The target is intracellular protease 1, or possibly one domain of it, and the binder is an antibody Fv.

Target sequence: MKIAFVIYDGITLLDFAGVFDPITRLKTMGFRYDLRWDLCARKDTIRSTEGVTFTASRVDNNLAEYDYVIVPGETG

Starting design: VH: EVQLQESGAELMKPGASVKISCKATGYTSTNSLIEWIKQRPGHSLEWIGEIWINSGSTYYNEKVKGKVTFTADASSNTAYMQLSSLTSEDSAVYYCARIEGNYVYWGQGTTLTVSS VL: DIELTQSPATLSVTPGDSVSLSCRASQSYGMLLHWYQQKSHESPRLLIKYVNRLESGIPSRFSGSGSGTDFTLSINSVETEDFGVYFCQQDYIYSSTFGGGTKLDIK

The predicted pose of the binder on its target:
């Protein structure tokens, strides 16, 4: 199972951690040994509202390669 | 049961390229992760990287950048690893391992010998 | 990079002995440590995932323990089919590392 976490300038740390931490625990707690993920963005680095810099693992890649695409902080 | 069959042993000259295959037979899911592992004689296992059969998405060990290319053919359920610019350091057994959820299946290994 | 140090390099035992194999990580990646067995001329076989979760079909005489940087594979009452080399693996984002192995030999 391969997941894209879309990150962007202005993301909040709470919004990111709120989806990233529970989902990645599927691998780290042994429920999905085949779980992989990428941090996907439009540029190499993005900055949270709190000033934390994230390094993207993929830039402008084809999101169709993922089983799930998660955009933290989006409503509906 | 899933069975993994790797291609046969290879004897190669320095500077050549080789392509090793890993074919799954039996009942398998449509989206599976293939890992490639190197083992030189008398040495430990070394993770080379991985590929998703259906999407072709890859991860490479940084140490093999430019040496190794993964491809896959989902219709034949086969993964490939190409090694380029072969040297004696590439002489090893190369394993593929298929991961489906929590299940892990191993190929029999492909012995590559690079000699001048 | 993470280094995994396995000790001892070789362990010679008589069938029926109980043994412990050590794996020490240079840094901790939590419980993402796995154990493999490799017999001569065979592919590696996964024994234990996540420090202490025994794989299906693996005899209950195998067990794993540890936390942080120190991990142990234990075999209670070694049988003749247990001789071979044992590797620990640290699994982490974008890479994986194996230890140097411990060879379990018949005395």
């Amino acid at each position: 199972m391969k997941i894209a976490f879309v990150i962007y300038d202005g993301i909040t740390l709470l919004d990111f951690a709120g989806v990233f931490d529970p989902i990645t625990r599927l691998k780290t707690m042994g429920f999905r040994y085949d779980l992989r993920w990428d941090l996907c963005a439009r540029k190499d680095t993005i900055r949270s509202t709190e000033g934390v810099t994230f390094t993207a693992s993929r830039v402008d890649n084809n999101l169709a390669e993922y089983d799930y695409v998660i955009v933290p902080g989006e409503t509906g | 049961e899933v069975q993994l069959q790797e291609s046969g042993a290879e004897l190669m000259k320095p500077g050549a390229s080789v392509k090793i295959s890993c074919k799954a037979t039996g009942y398998t899911s449509t989206n599976s992760l293939i890992e490639w592992i190197k083992q030189r004689p008398g040495h430990s296992l070394e993770w080379i990287g991985e590929i998703w059969i259906n999407s072709g998405s890859t991860y490479y060990n940084e140490k093999v950048k430019g040496k190794v290319t993964f491809t896959a053919d989902a219709s034949s359920n086969t993964a490939y690893m190409q090694l380029s610019s072969l040297t004696s350091e590439d002489s090893a057994v190369y394993y593929c391992a298929r991961i489906e959820g929590n299940y892990v299946y191993w190929g029999q290994g492909t012995t590559l010998t690079v000699s001048s | 990079d993470i280094e995994l140090t396995q000790s001892p390099a070789t362990l010679s035992v008589t069938p029926g002995d109980s043994v412990s194999l050590s794996c020490r990580a240079s840094q901790s990646y939590g419980m993402l440590l796995h154990w493999y067995q490799q017999k001569s001329h065979e592919s590696p076989r996964l024994l234990i995932k996540y420090v202490n979760r025994l794989e299906s079909g693996i005899p209950s005489r195998f067990s794993g323990s540890g936390s942080g940087t120190d991990f142990t594979l234990s075999i209670n009452s070694v049988e003749t089919e247990d001789f071979g080399v044992y590797f620990c693996q640290q699994d982490y984002i974008y890479s994986s590392t194996f230890g140097g192995g411990t060879k379990l030999d018949i005395k």

The site spans helical residues K27 to M29 and E65, strand residues M1, K2, R36 and W37, and loop residues G30 to D34 and D67. Binder residues are always marked heavy or light; all others are the target's. Numbering runs sequentially along each chain. Every structure and change in binding here comes from computation, with nothing measured.

## Round 1

Problem: Heavy E50 forms a salt bridge with R36, heavy W52 lies against M1, K2, D34 and R36, and heavy E100 grazes D34. Can heavy E50W, W52R and E100H together out-bind the starting design?

Solution: No, the variant is predicted to fall far short. No reliable pose emerges. Removing an acid and adding a base beside the positive R36 may be responsible.

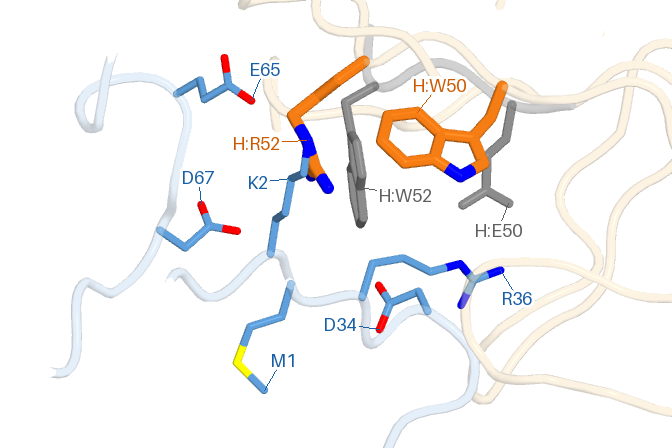
Heavy W52R and E50W, laid onto the earlier pose near K2, D34 and R36, with old side chains gray, new ones orange and target residues blue. The close-ups each come from a single predicted structure, whose polar contacts are dashed; the text goes by what most predictions agree on, which may be fewer bonds.

## Round 2

Problem: Heavy I99 rests on Y33 and D34, light K49 touches Y33, and light R53 hydrogen-bonds to the M29 and G30 backbone. After heavy I99F with light K49Y and R53S, how well does this binder bind?

Solution: Less well, the prediction says. Its placement is uncertain, though two new rings might crowd Y33.

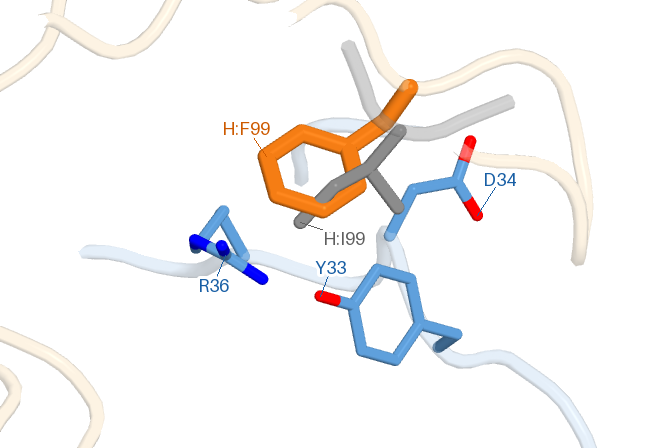
Heavy I99F with Y33, D34 and R36.

## Round 3

Problem: Heavy Y59 contacts K2, R36, W37, D38 and R58, heavy N102 hydrogen-bonds to the F31 and Y33 backbone, and light L32 touches T28. True or false: heavy Y59S and N102D with light L32Y weaken predicted binding.

Solution: True. Light Y32 still meets T28, but heavy S59 and D102 hardly reach the target. Their lost packing and hydrogen bonds probably matter.

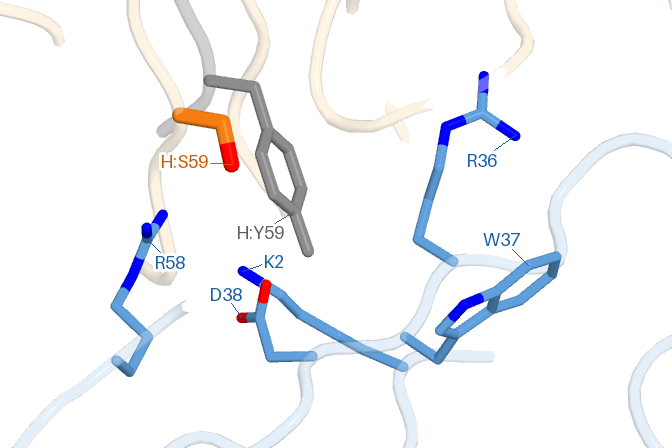
Heavy Y59S with K2, R36, W37, D38 and R58.

## Round 4

Problem: The backbone of heavy T58 hydrogen-bonds to R58, and light I93 leans on W37. Can heavy T58V with light I93V beat the working design, still the starting one?

Solution: No, the prediction is a tie. Both contacts survive, presumably because valine supplies the same backbone and a similar nonpolar surface.

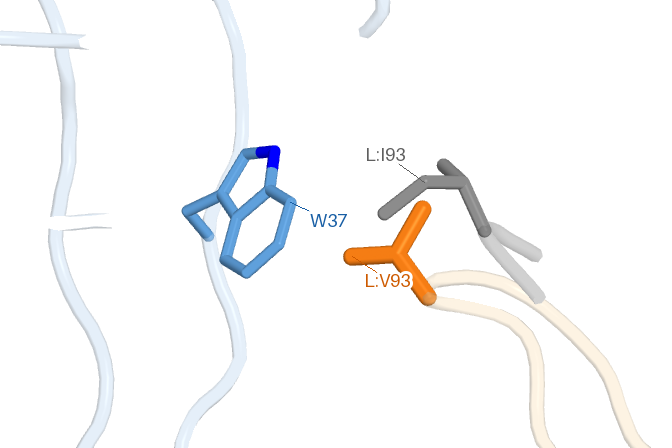
Light I93V beside W37.

## Round 5

Problem: Heavy S57 hydrogen-bonds to K2 and E65, and heavy N102 to the loop backbone. How does binding fare after heavy S57T and N102D?

Solution: It is expected to weaken. Heavy T57 keeps its bond to E65 but loses that to K2. Heavy D102 again makes little contact, perhaps because aspartate cannot donate hydrogen bonds as asparagine does.

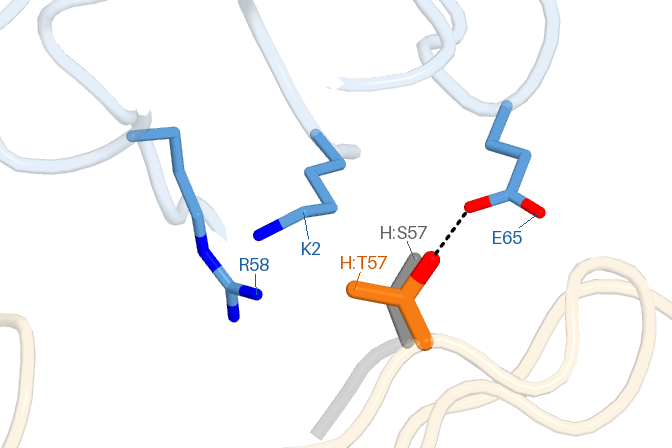
Heavy S57T with K2, R58 and E65.

## Round 6

Problem: Light R53 bonds to the M29 and G30 backbone, and light D91 pairs with K27. True or false: light R53K and D91Y lower predicted affinity.

Solution: True. Light Y91 packs against K27 and R36 and hydrogen-bonds to R36, while light K53 only brushes the target. The new contacts apparently cannot repay the lost backbone bonds and salt bridge.

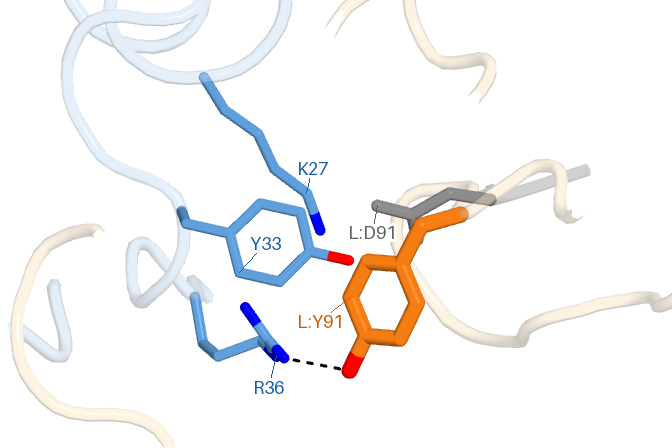
Light D91Y with K27, Y33 and R36.

## Round 7

Problem: Heavy I53 has no steady contact, and light I93 touches W37. Can heavy I53P with light I93V out-bind the working design?

Solution: No, they tie in the model. Heavy P53 stays off the target and light V93 keeps W37, so the interface changes little.

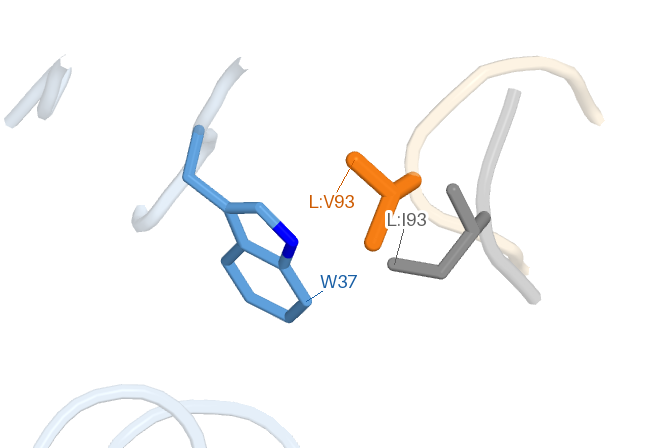
Light I93V next to W37.

## Round 8

Problem: Heavy N31 hydrogen-bonds to D67, heavy S57 to K2 and E65, and the heavy G101 backbone to Y33 and D34. After heavy N31Y, S57D and G101N, how well does the binder bind?

Solution: Less well, by prediction. Heavy Y31 keeps D67, but heavy N101 loses the bond to Y33. Heavy D57 pairs with K2 yet sits near D38 and E65, which probably repel it.

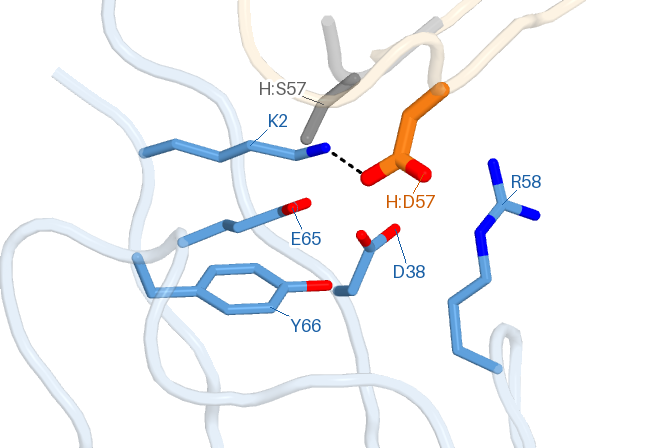
Heavy S57D among K2, D38, R58 and E65.

## Round 9

Problem: Light K49, in the framework, touches Y33, and light I93 touches W37. True or false: light K49D and I93T weaken predicted binding.

Solution: False; it improves, and this becomes the working design. Light D49 has no steady contact and light T93 barely reaches W37, so their own contacts do not explain the gain. New packing elsewhere may contribute: heavy L33 on D34, light Y50 on M29 and light R53 on G30.

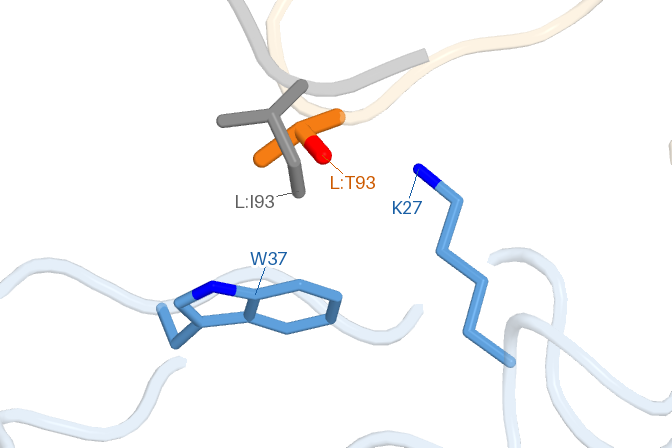
Light I93T with K27 and W37.

## Round 10

Problem: Light L32 lies against K27 and T28, while light R53 and Y94 hydrogen-bond to the backbones of G30 and W37 respectively. Can light L32S, R53F and Y94F out-bind the working design?

Solution: No, predicted binding is far worse, with no dependable pose. Phenylalanine can make neither hydrogen bond and serine offers less packing, any of which could matter.

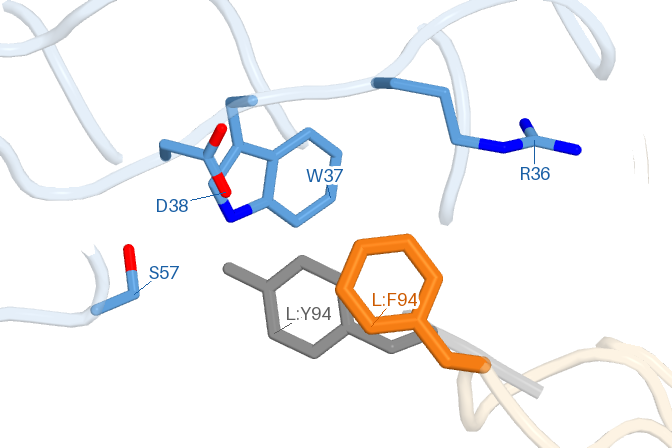
Light Y94F, laid onto the earlier pose near R36, W37 and D38.

## Round 11

Problem: The heavy G101 backbone bonds to Y33 and D34, and heavy N102 now only skims G30, F31 and Y33. What do heavy G101Y and N102T do to binding?

Solution: They are predicted to strengthen it, and both carry forward. Heavy Y101 keeps the backbone bonds and lies against R32, while heavy T102 settles on F31 and Y33. Together they probably fit the loop more closely.

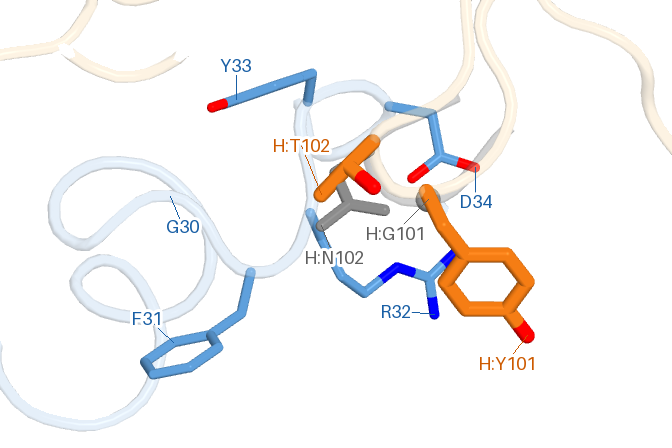
Heavy G101Y and N102T along G30 to D34.

## Round 12

Problem: Heavy S55 grazes E65, light Y50 covers M29 and G30, and light R53 hydrogen-bonds to G30 and Y33. True or false: heavy S55R with light Y50F and R53S lowers predicted affinity.

Solution: True. Heavy R55 gains a salt bridge with D67 and light F50 keeps its packing, but light S53 loses contact. That loss plausibly outweighs the gain.

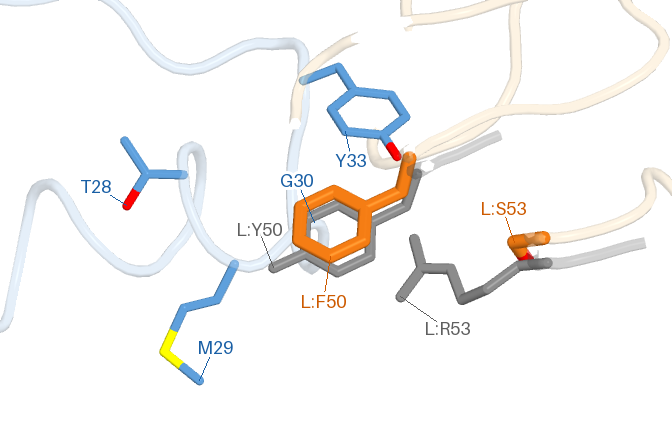
Light Y50F and R53S with T28, M29, G30 and Y33.

## Round 13

Problem: Heavy T102 rests on F31 and Y33, and the light T93 backbone bonds to K27. Can heavy T102L with light T93V beat the working design?

Solution: No, it is expected to fall short. Heavy L102 adds R32, and light V93 trades K27 for W37. Light L32 and H34 lose Y33, suggesting that the packing there is disturbed.

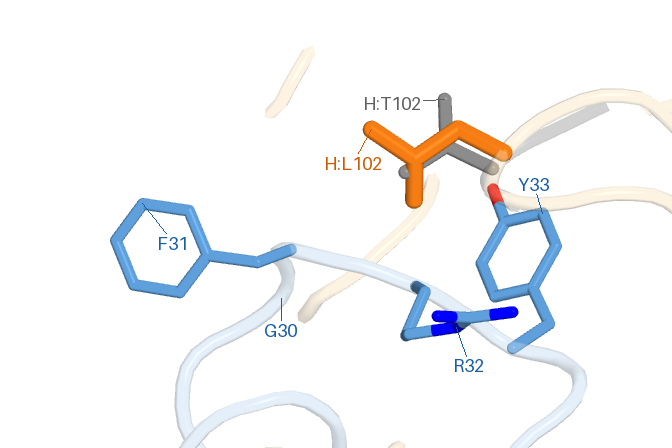
Heavy T102L with G30 to Y33.

## Round 14

Problem: Light D91 and Y92 currently lack steady contacts, while light Y94 touches R36 and bonds to the W37 backbone. After light D91N, Y92M and Y94L, how well does the binder bind?

Solution: Better, in the model, so all three join the working design. Light N91 brushes K27 and Y33, and light L94 keeps only R36. Light M92 packs against T28 and bonds to K27 through its backbone, and light Y50 gains a bond to T28. A closer hold on this helix may explain the gain.

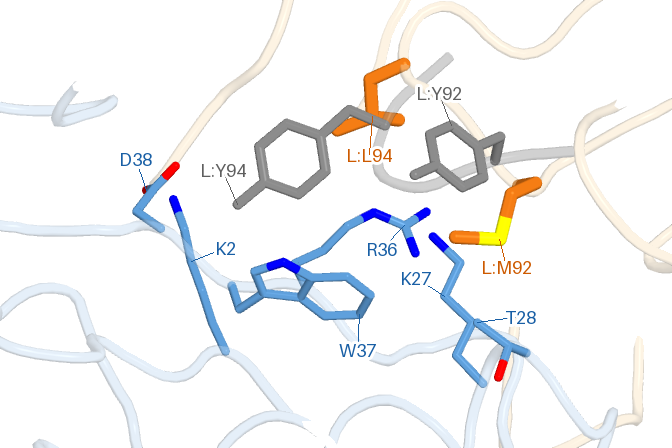
Light Y94L and Y92M with K27, T28, R36 and W37.

## Round 15

Problem: Heavy E50 pairs with R36, heavy I99 rests on Y33 and D34, and heavy Y101 engages R32, Y33 and D34. True or false: heavy E50D, I99Y and Y101H weaken predicted binding.

Solution: True, by a wide margin. The salt bridge survives, but heavy Y99 and H101 retain only Y33, and several light-chain contacts vanish. A looser grip on the loop is a likely cause.

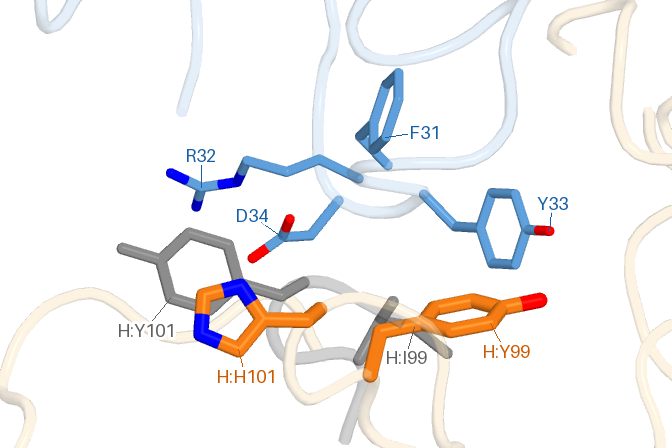
Heavy Y101H and I99Y with F31 to D34.

## Round 16

Problem: Heavy L33 touches D34, heavy S55 touches E65, and light D49 now hydrogen-bonds to Y33. Can heavy L33Y and S55A with light D49N out-bind the working design?

Solution: No, it is predicted to fall short. All three contacts persist, but heavy E35 loses its salt bridge with R36 and light R53 its bond to Y33. The bulkier heavy Y33 may displace its neighbors.

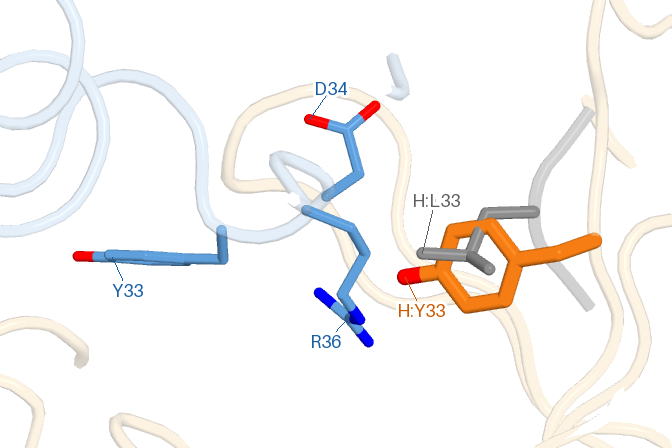
Heavy L33Y with Y33, D34 and R36.

## What the predictions favor

The best design comes from round 14, with a confidently modelled interface and far better predicted binding than the start. It carries heavy G101Y and N102T and light K49D, D91N, Y92M, I93T and Y94L.

Final design: VH: EVQLQESGAELMKPGASVKISCKATGYTSTNSLIEWIKQRPGHSLEWIGEIWINSGSTYYNEKVKGKVTFTADASSNTAYMQLSSLTSEDSAVYYCARIEYTYVYWGQGTTLTVSS VL: DIELTQSPATLSVTPGDSVSLSCRASQSYGMLLHWYQQKSHESPRLLIDYVNRLESGIPSRFSGSGSGTDFTLSINSVETEDFGVYFCQQNMTLSSTFGGGTKLDIK

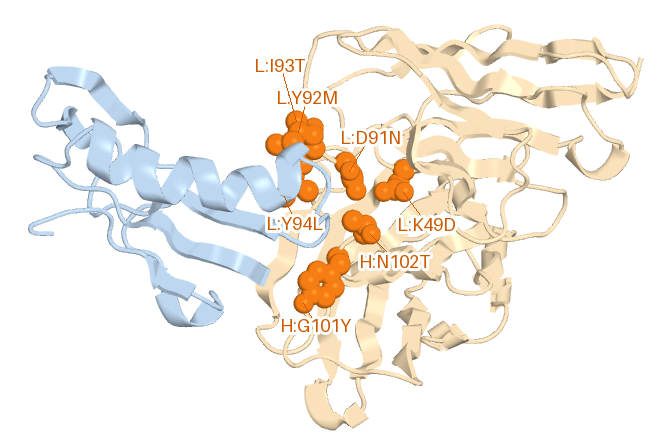
The final complex, with the target pale blue, the binder pale orange and changed side chains as orange spheres.

Because substitutions come in groups, the lessons for single positions are inferences. The predictions favor acids at heavy 35 and 50 to pair with R36, tryptophan at heavy 52 to cover M1, K2, D34 and R36, and serine at heavy 57 between K2 and E65.

Along the loop from G30 to D34, they favor isoleucine at heavy 99, tyrosine at heavy 101 and a compact, neutral threonine at heavy 102. Light D49 and R53 supply hydrogen bonds to Y33, and light L32, Y50 and M92 hold the neighboring helix.

They disfavor rings at heavy 33 or 99, acids at heavy 57 or 102, and replacing light R53. A new salt bridge is not enough when it comes with nearby like charges or lost hydrogen bonds.